Biochemist: How does the starting minibinder sit on this target, a bacterial MmcQ/YjbR family DNA-binding protein?

Target: MRRRRRITLAAVRRLALALPEAVERSHFDVPDFRVRNKIFAALPDGDRAVVVKTDPANAEALVSWDGIAFWNEWRGRWLGVRLDRVSLPVLRDLLSDAWRLVAPKKLTAVLRESGPRAPPNKRLKLAARVD

Starting design: MSMAELIKELIAAIIGLFLLLLFAEAVFRSGKASAEERREIMVSIDIYQLEIVDLMQQIADAAAGEDGDEDDDEDEERRRRRRRRREDEDEDDQ

Computed backbone of the complex, before any changes:
Amino acid sequence: MRRRRRITLAAVRRLALALPEAVERSHFDVPDFRVRNKIFAALPDGDRAVVVKTDPANAEALVSWDGIAFWNEWRGRWLGVRLDRVSLPVLRDLLSDAWRLVAPKKLTAVLRESGPRAPPNKRLKLAARVD
Amino acid sequence: MSMAELIKELIAAIIGLFLLLLFAEAVFRSGKASAEERREIMVSIDIYQLEIVDLMQQIADAAAGEDGDEDDDEDEERRRRRRRRREDEDEDDQ
Repeated sequence: MRRRRRITLAAVRRLALALPEAVERSHFDVPDFRVRNKIFAALPDGDRAVVVKTDPANAEALVSWDGIAFWNEWRGRWLGVRLDRVSLPVLRDLLSDAWRLVAPKKLTAVLRESGPRAPPNKRLKLAARVD
Repeated sequence: MSMAELIKELIAAIIGLFLLLLFAEAVFRSGKASAEERREIMVSIDIYQLEIVDLMQQIADAAAGEDGDEDDDEDEERRRRRRRRREDEDEDDQ
């Protein structure tokens, strides 16, 4: 395993669809992931990137931290994530956070109790420490 | 957030997509864009479409949810209250 692993579309689908009530749909022939019909992630660039719902502060922080792995869209409402530049734990956290932004509050309470309590910045710092 | 803000954002996204499509057509007809540049333009188009769908969904939610930040709990509460009222009144919501 010399080079960094590349996150496959199958891995993206597995991580996204593991979230409660997550389903795969499409819009204008672009695959997307939804909970209760609200989109939290999409695959606009084949196997190169995933785009996830985020908030402007988080998008700005991530892009400032690694502007090659991340880019923001729509004043930080969406975050582009390059699949050959991030780890699976980072992607899992980003997908989970995106899901939380759009899912009903009752449903998010279930996921919050089962997950780790690391702040987003600590999760990103942990991913940056790989190598 | 507000209906007015959502509509403004939707209009901006639609205008932006239209302008991006015009730009993309000009670039692709020029024959000078690399495969990567074309791909990046197509990704940008898809992200505009994503934002438009998201805004339309938020507008639909705002139009339907005039009773505020409704959760599944509120829906369950309303269903229970309607069942009790049916015992006293002839009321249904087919």

Structural biologist: The binder's second helix lies across the target's strands and loops, while its first helix reaches target W74, R75 and R77. All structures and binding effects here are computed, and would need confirming by experiment.

Biochemist: The first step swaps a binder loop residue, D72T. What happens?

Structural biologist: Predicted affinity hardly moves, so the start remains the current lead. The aspartate only grazes target K106, and threonine finds no lasting partner.

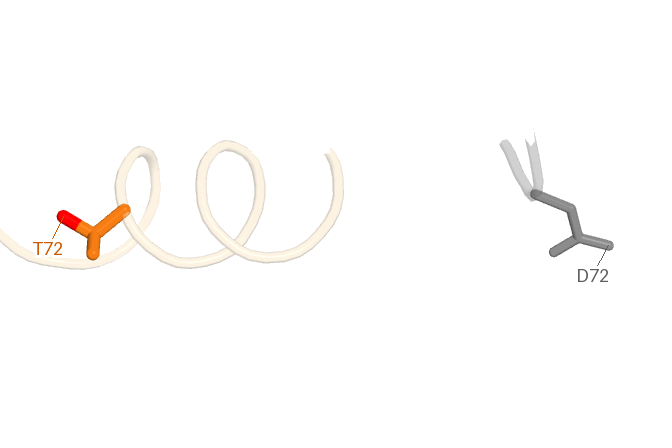
D72T, with the old binder overlaid on the new pose, shows the old side chain in gray and the new in orange; target residues, blue elsewhere, are too distant to appear. Here and below, any dashes link polar atoms that lie close in one sampled model; the description keeps to bonds found in a majority of the models.

Biochemist: What about L50E, in the second helix?

Structural biologist: It ranks far worse. Binder L50 nestles among target H27, I39, A42, V51 and W78. The variant cannot be placed reliably, probably because burying a charge in that largely hydrophobic pocket is costly.

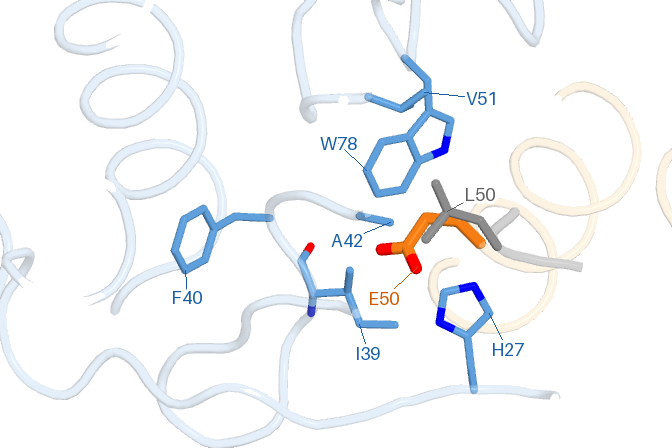
L50E is overlaid on the earlier pose, near target I39, A42 and W78.

Biochemist: And E9A+I47V+D61R?

Structural biologist: Predicted affinity falls. Alanine loses the first helix's salt bridges to target R75 and R77, and arginine puts a like charge beside target K38, formerly a salt-bridge partner. Valine still touches target E73. The charge changes are plausible causes, though neither is isolated.

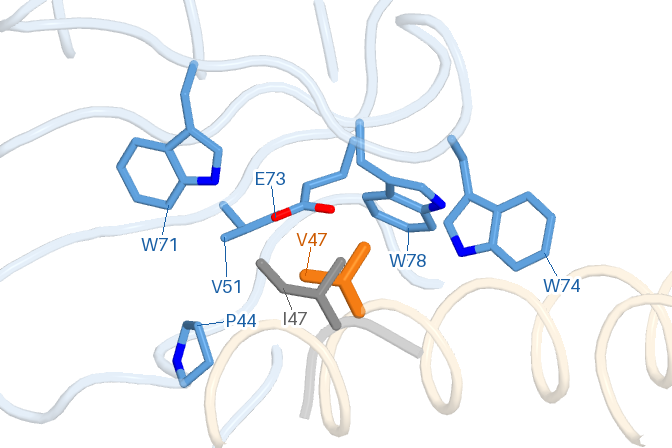
I47V appears with target P44, V51 and E73.

Biochemist: Does Q57N make a difference?

Structural biologist: It is expected to reduce affinity. Both amides hydrogen-bond to the backbone of target N37, so the contacts don't explain why the shorter one suffers.

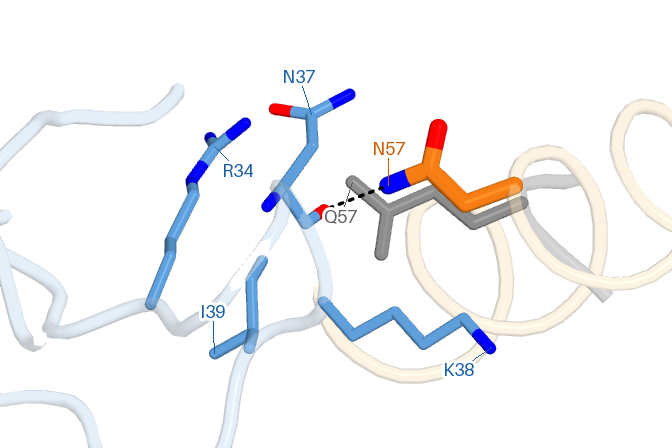
Q57N is shown beside target N37, K38 and I39.

Biochemist: How about E76A, in the third helix?

Structural biologist: The ranking is essentially unchanged. Neither side chain stays in touch with the target, and we keep the starting design.

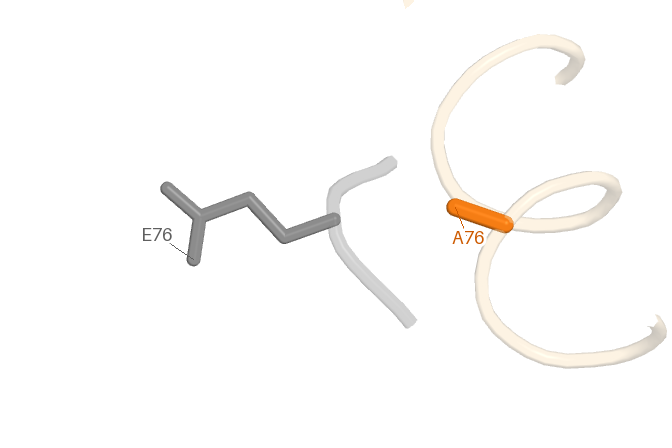
E76A is shown with the old binder overlaid on the new pose and no target residue in range.

Biochemist: What does D46R do in the second helix?

Structural biologist: It is expected to enhance affinity, and joins the current lead. Arginine keeps the contacts with target V30 and P44 and adds a hydrogen bond to the P44 backbone, plausibly thanks to its long reach and donor groups. Binder I47 also meets target P44, and binder E36 gains a salt bridge to target R48.

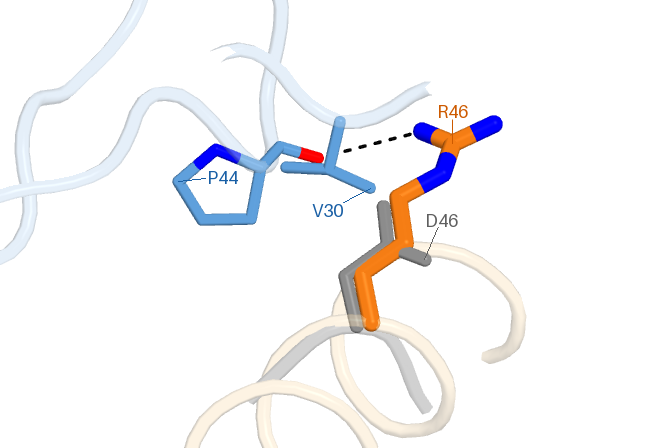
D46R is drawn with target V30 and P44.

Biochemist: On that background, E9T+Q49Y+L50A?

Structural biologist: Predicted affinity falls sharply, with no dependable pose. Previously, binder E9 paired with target R75 and R77, and binder Q49 rested against target F28. Alanine probably underfills the leucine's pocket, but the three effects can't be separated.

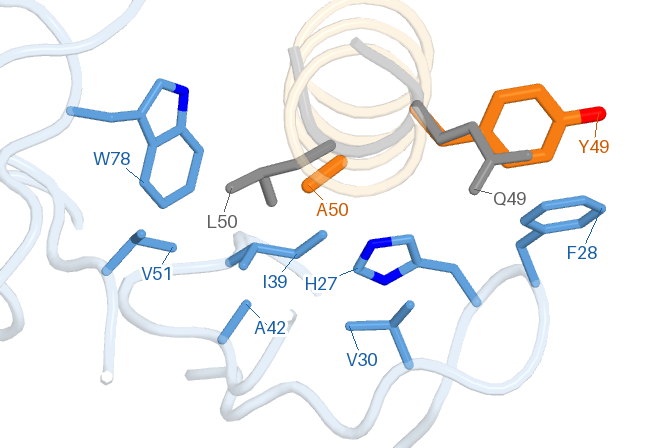
L50A+Q49Y appears among target H27, F28, I39 and W78.

Biochemist: And Q49G+E51K+E66M, all in the second helix?

Structural biologist: That ranks worse. Glycine only brushes target H27 and F28. Lysine keeps contact with target W74 but loses the salt bridge to target R77 and hydrogen bond to target W78; a positive charge may be unwelcome there. Binder position 66 stays unengaged. The binder shifts, so its D54 and L55 meet target W74 in place of its A13 and Y48.

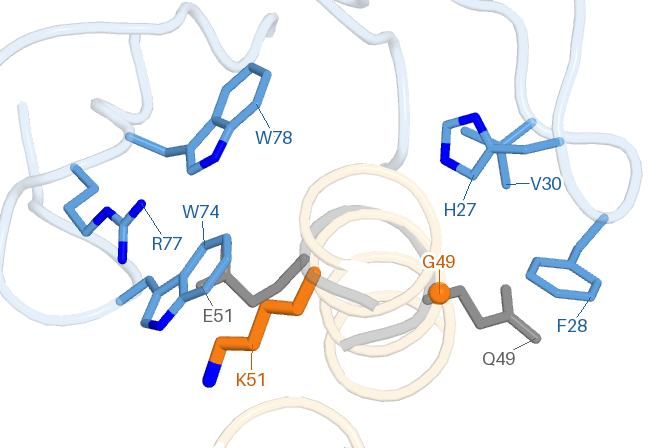
E51K+Q49G is shown with target F28, W74, R77 and W78.

Biochemist: What comes of I47L+Q57I+E70G?

Structural biologist: It ranks about level, so the current lead stands. Leucine adds contact with target V51 and a backbone hydrogen bond with target W74. Isoleucine trades the bond to target N37 for contact with target I39, which binder V53 leaves as the pose moves. Glycine drops a faint contact with target K105. Gains and losses may cancel.

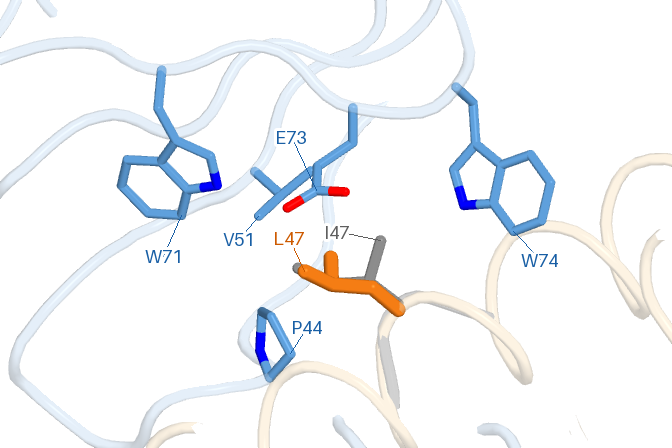
I47L is drawn near target P44, V51, E73 and W74.

Biochemist: How does E36L+Q49E+L50H fare?

Structural biologist: It is expected to reduce affinity greatly, and its placement is uncertain. Leucine cannot keep the salt bridge to target R48, glutamate adds charge where glutamine met target F28, and histidine may be too polar for the pocket. Any could contribute.

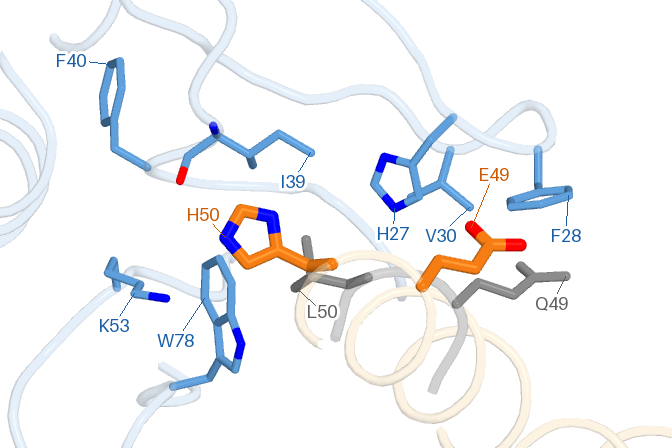
L50H+Q49E is overlaid on the earlier pose, beside target H27, F28 and W78.

Biochemist: What about Y48W+L50I+D54W?

Structural biologist: This ranks far worse. Binder W48 still meets target W74, but isoleucine lacks leucine's contact with target I39. Binder W54 lies against target K53, W78 and V102, giving up the salt bridge to K53, and binder E9 loses target R75. New contacts elsewhere apparently don't make up for altered pocket fit and charge pairing.

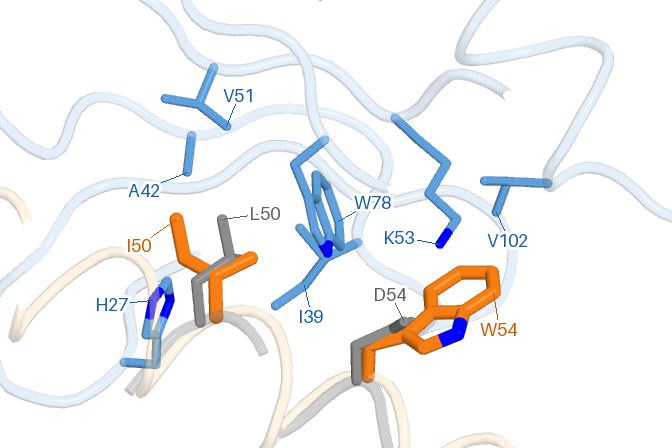
L50I+D54W appears with target I39, K53, W78 and V102.

Biochemist: And D54N+Q57M+D73N?

Structural biologist: Predicted affinity falls steeply. Binder N54 still touches target W78 but has no salt bridge to target K53. Methionine lies against target N37 and I39 without the hydrogen bond, and binder N73 loses a marginal contact with target K106. The pose shifts, parting binder E9 from target R75 and binder V53 from target I39. Losing the K53 pairing is again a suspect, though unproven.

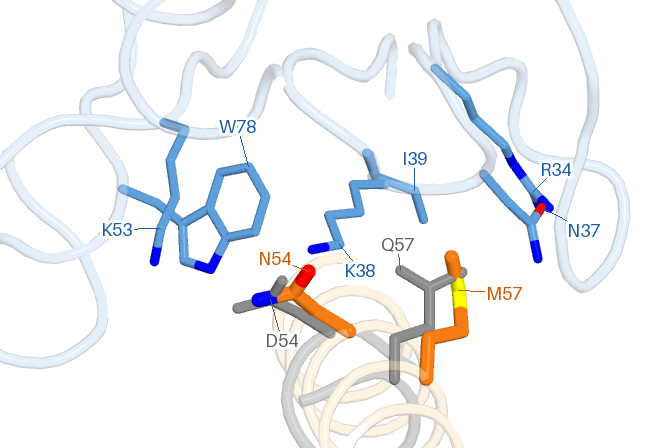
Q57M+D54N is shown near target N37, I39, K53 and W78.

Biochemist: Where does I47Y+Y48W+L50Y land?

Structural biologist: It ranks far worse. Binder Y47 hydrogen-bonds to the target backbone at E73 and W78, binder W48 adds target E73, and binder Y50 hydrogen-bonds to target H27, V30 and D32. But the binder moves, pulling its A13 and E51 off target W74 and its V53 off target I39. The bulky rings may prevent proper seating despite the extra bonds.

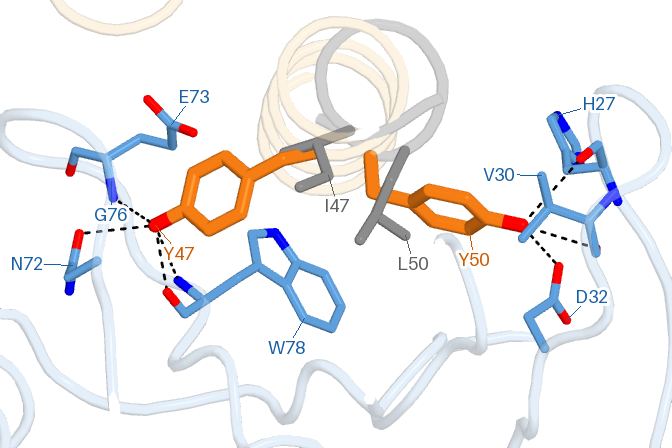
L50Y+I47Y is drawn with target H27, D32, E73 and W78.

Biochemist: What does E51Q do alone?

Structural biologist: Predicted affinity holds about steady, and the swap isn't kept. Glutamine retains the contact with target W74 and hydrogen bond to target W78. The salt bridge to target R77 goes, as does binder E9's to target R75, suggesting both are dispensable.

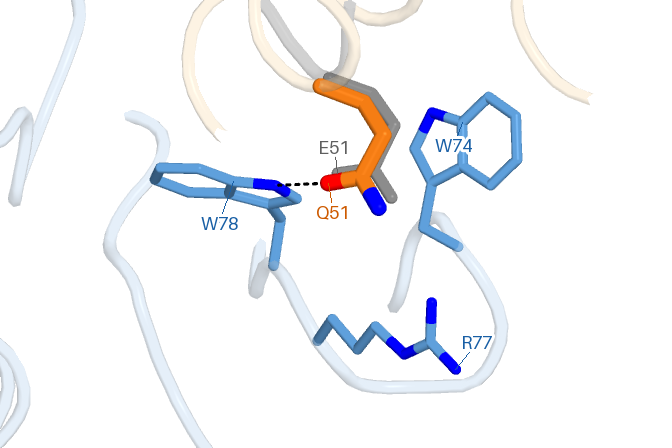
E51Q appears beside target W74, R77 and W78.

Biochemist: And Q58F, further along that helix?

Structural biologist: It is expected to reduce affinity. Glutamine only skims target K53 and phenylalanine has no stable partner, so the contacts offer little explanation.

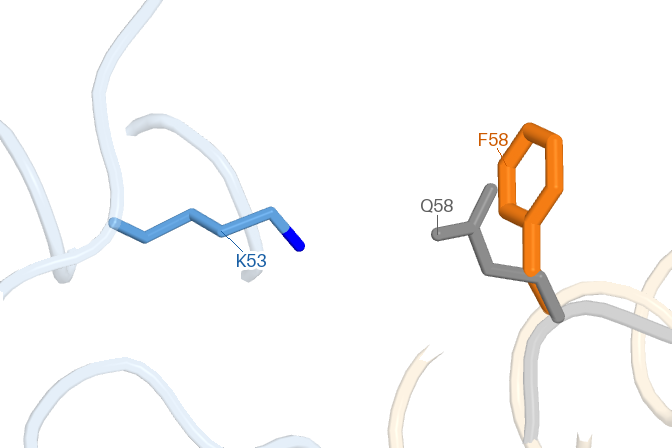
Q58F is shown with target K53.

Biochemist: What about E51I+D61E+E70D?

Structural biologist: Predicted affinity rises, making this the current lead. Isoleucine stays against target W74 while giving up the polar links to target R77 and W78. Binder E61 preserves the salt bridge to target K38, and binder D70 loses a slight touch on target K105. Binder M1 now meets target R77, while binder A12 touches target W74 and binder E9 hydrogen-bonds to it. A snugger fit around that tryptophan may explain the gain, but no single swap can be credited.

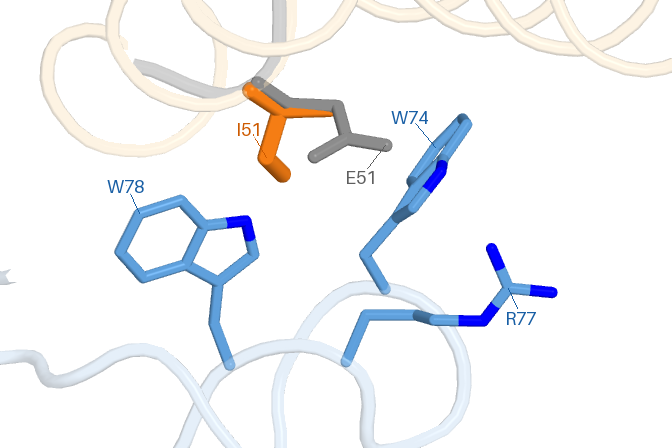
E51I is drawn beside target W74, R77 and W78.

Biochemist: Which design is best overall?

Structural biologist: The one carrying D46R+E51I+D61E+E70D, which ranks far better than the start and has a confidently predicted interface.

Final design: MSMAELIKELIAAIIGLFLLLLFAEAVFRSGKASAEERREIMVSIRIYQLIIVDLMQQIAEAAAGEDGDDDDDEDEERRRRRRRRREDEDEDDQ

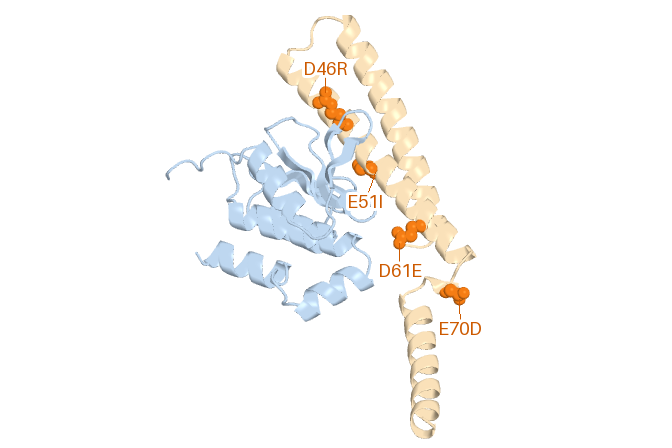
The final complex shows the target in pale blue and the binder in pale orange, with side chains changed from the start as orange spheres.

Biochemist: So what does this target want from a binder?

Structural biologist: The predictions favor leucine at binder position 50, in the pocket lined by target H27, I39, A42, V51 and W78. Every variant replacing it ranks far worse, though only glutamate is tried alone. They also favor arginine at binder 46 and glutamine at 57, each bonding to the target backbone, and probably acids at binder 54 and 61, facing target K53 and K38. Binder 51 needs no charge, and isoleucine there joins the first helix around target W74.

They argue against crowding binder 47 to 54 with extra aromatic bulk, phenylalanine at 58, and positive charges facing target K38 or R77, although the crowding and charge evidence comes from combined swaps. The swaps at binder 72 and 76, away from the main interface, make little predicted difference.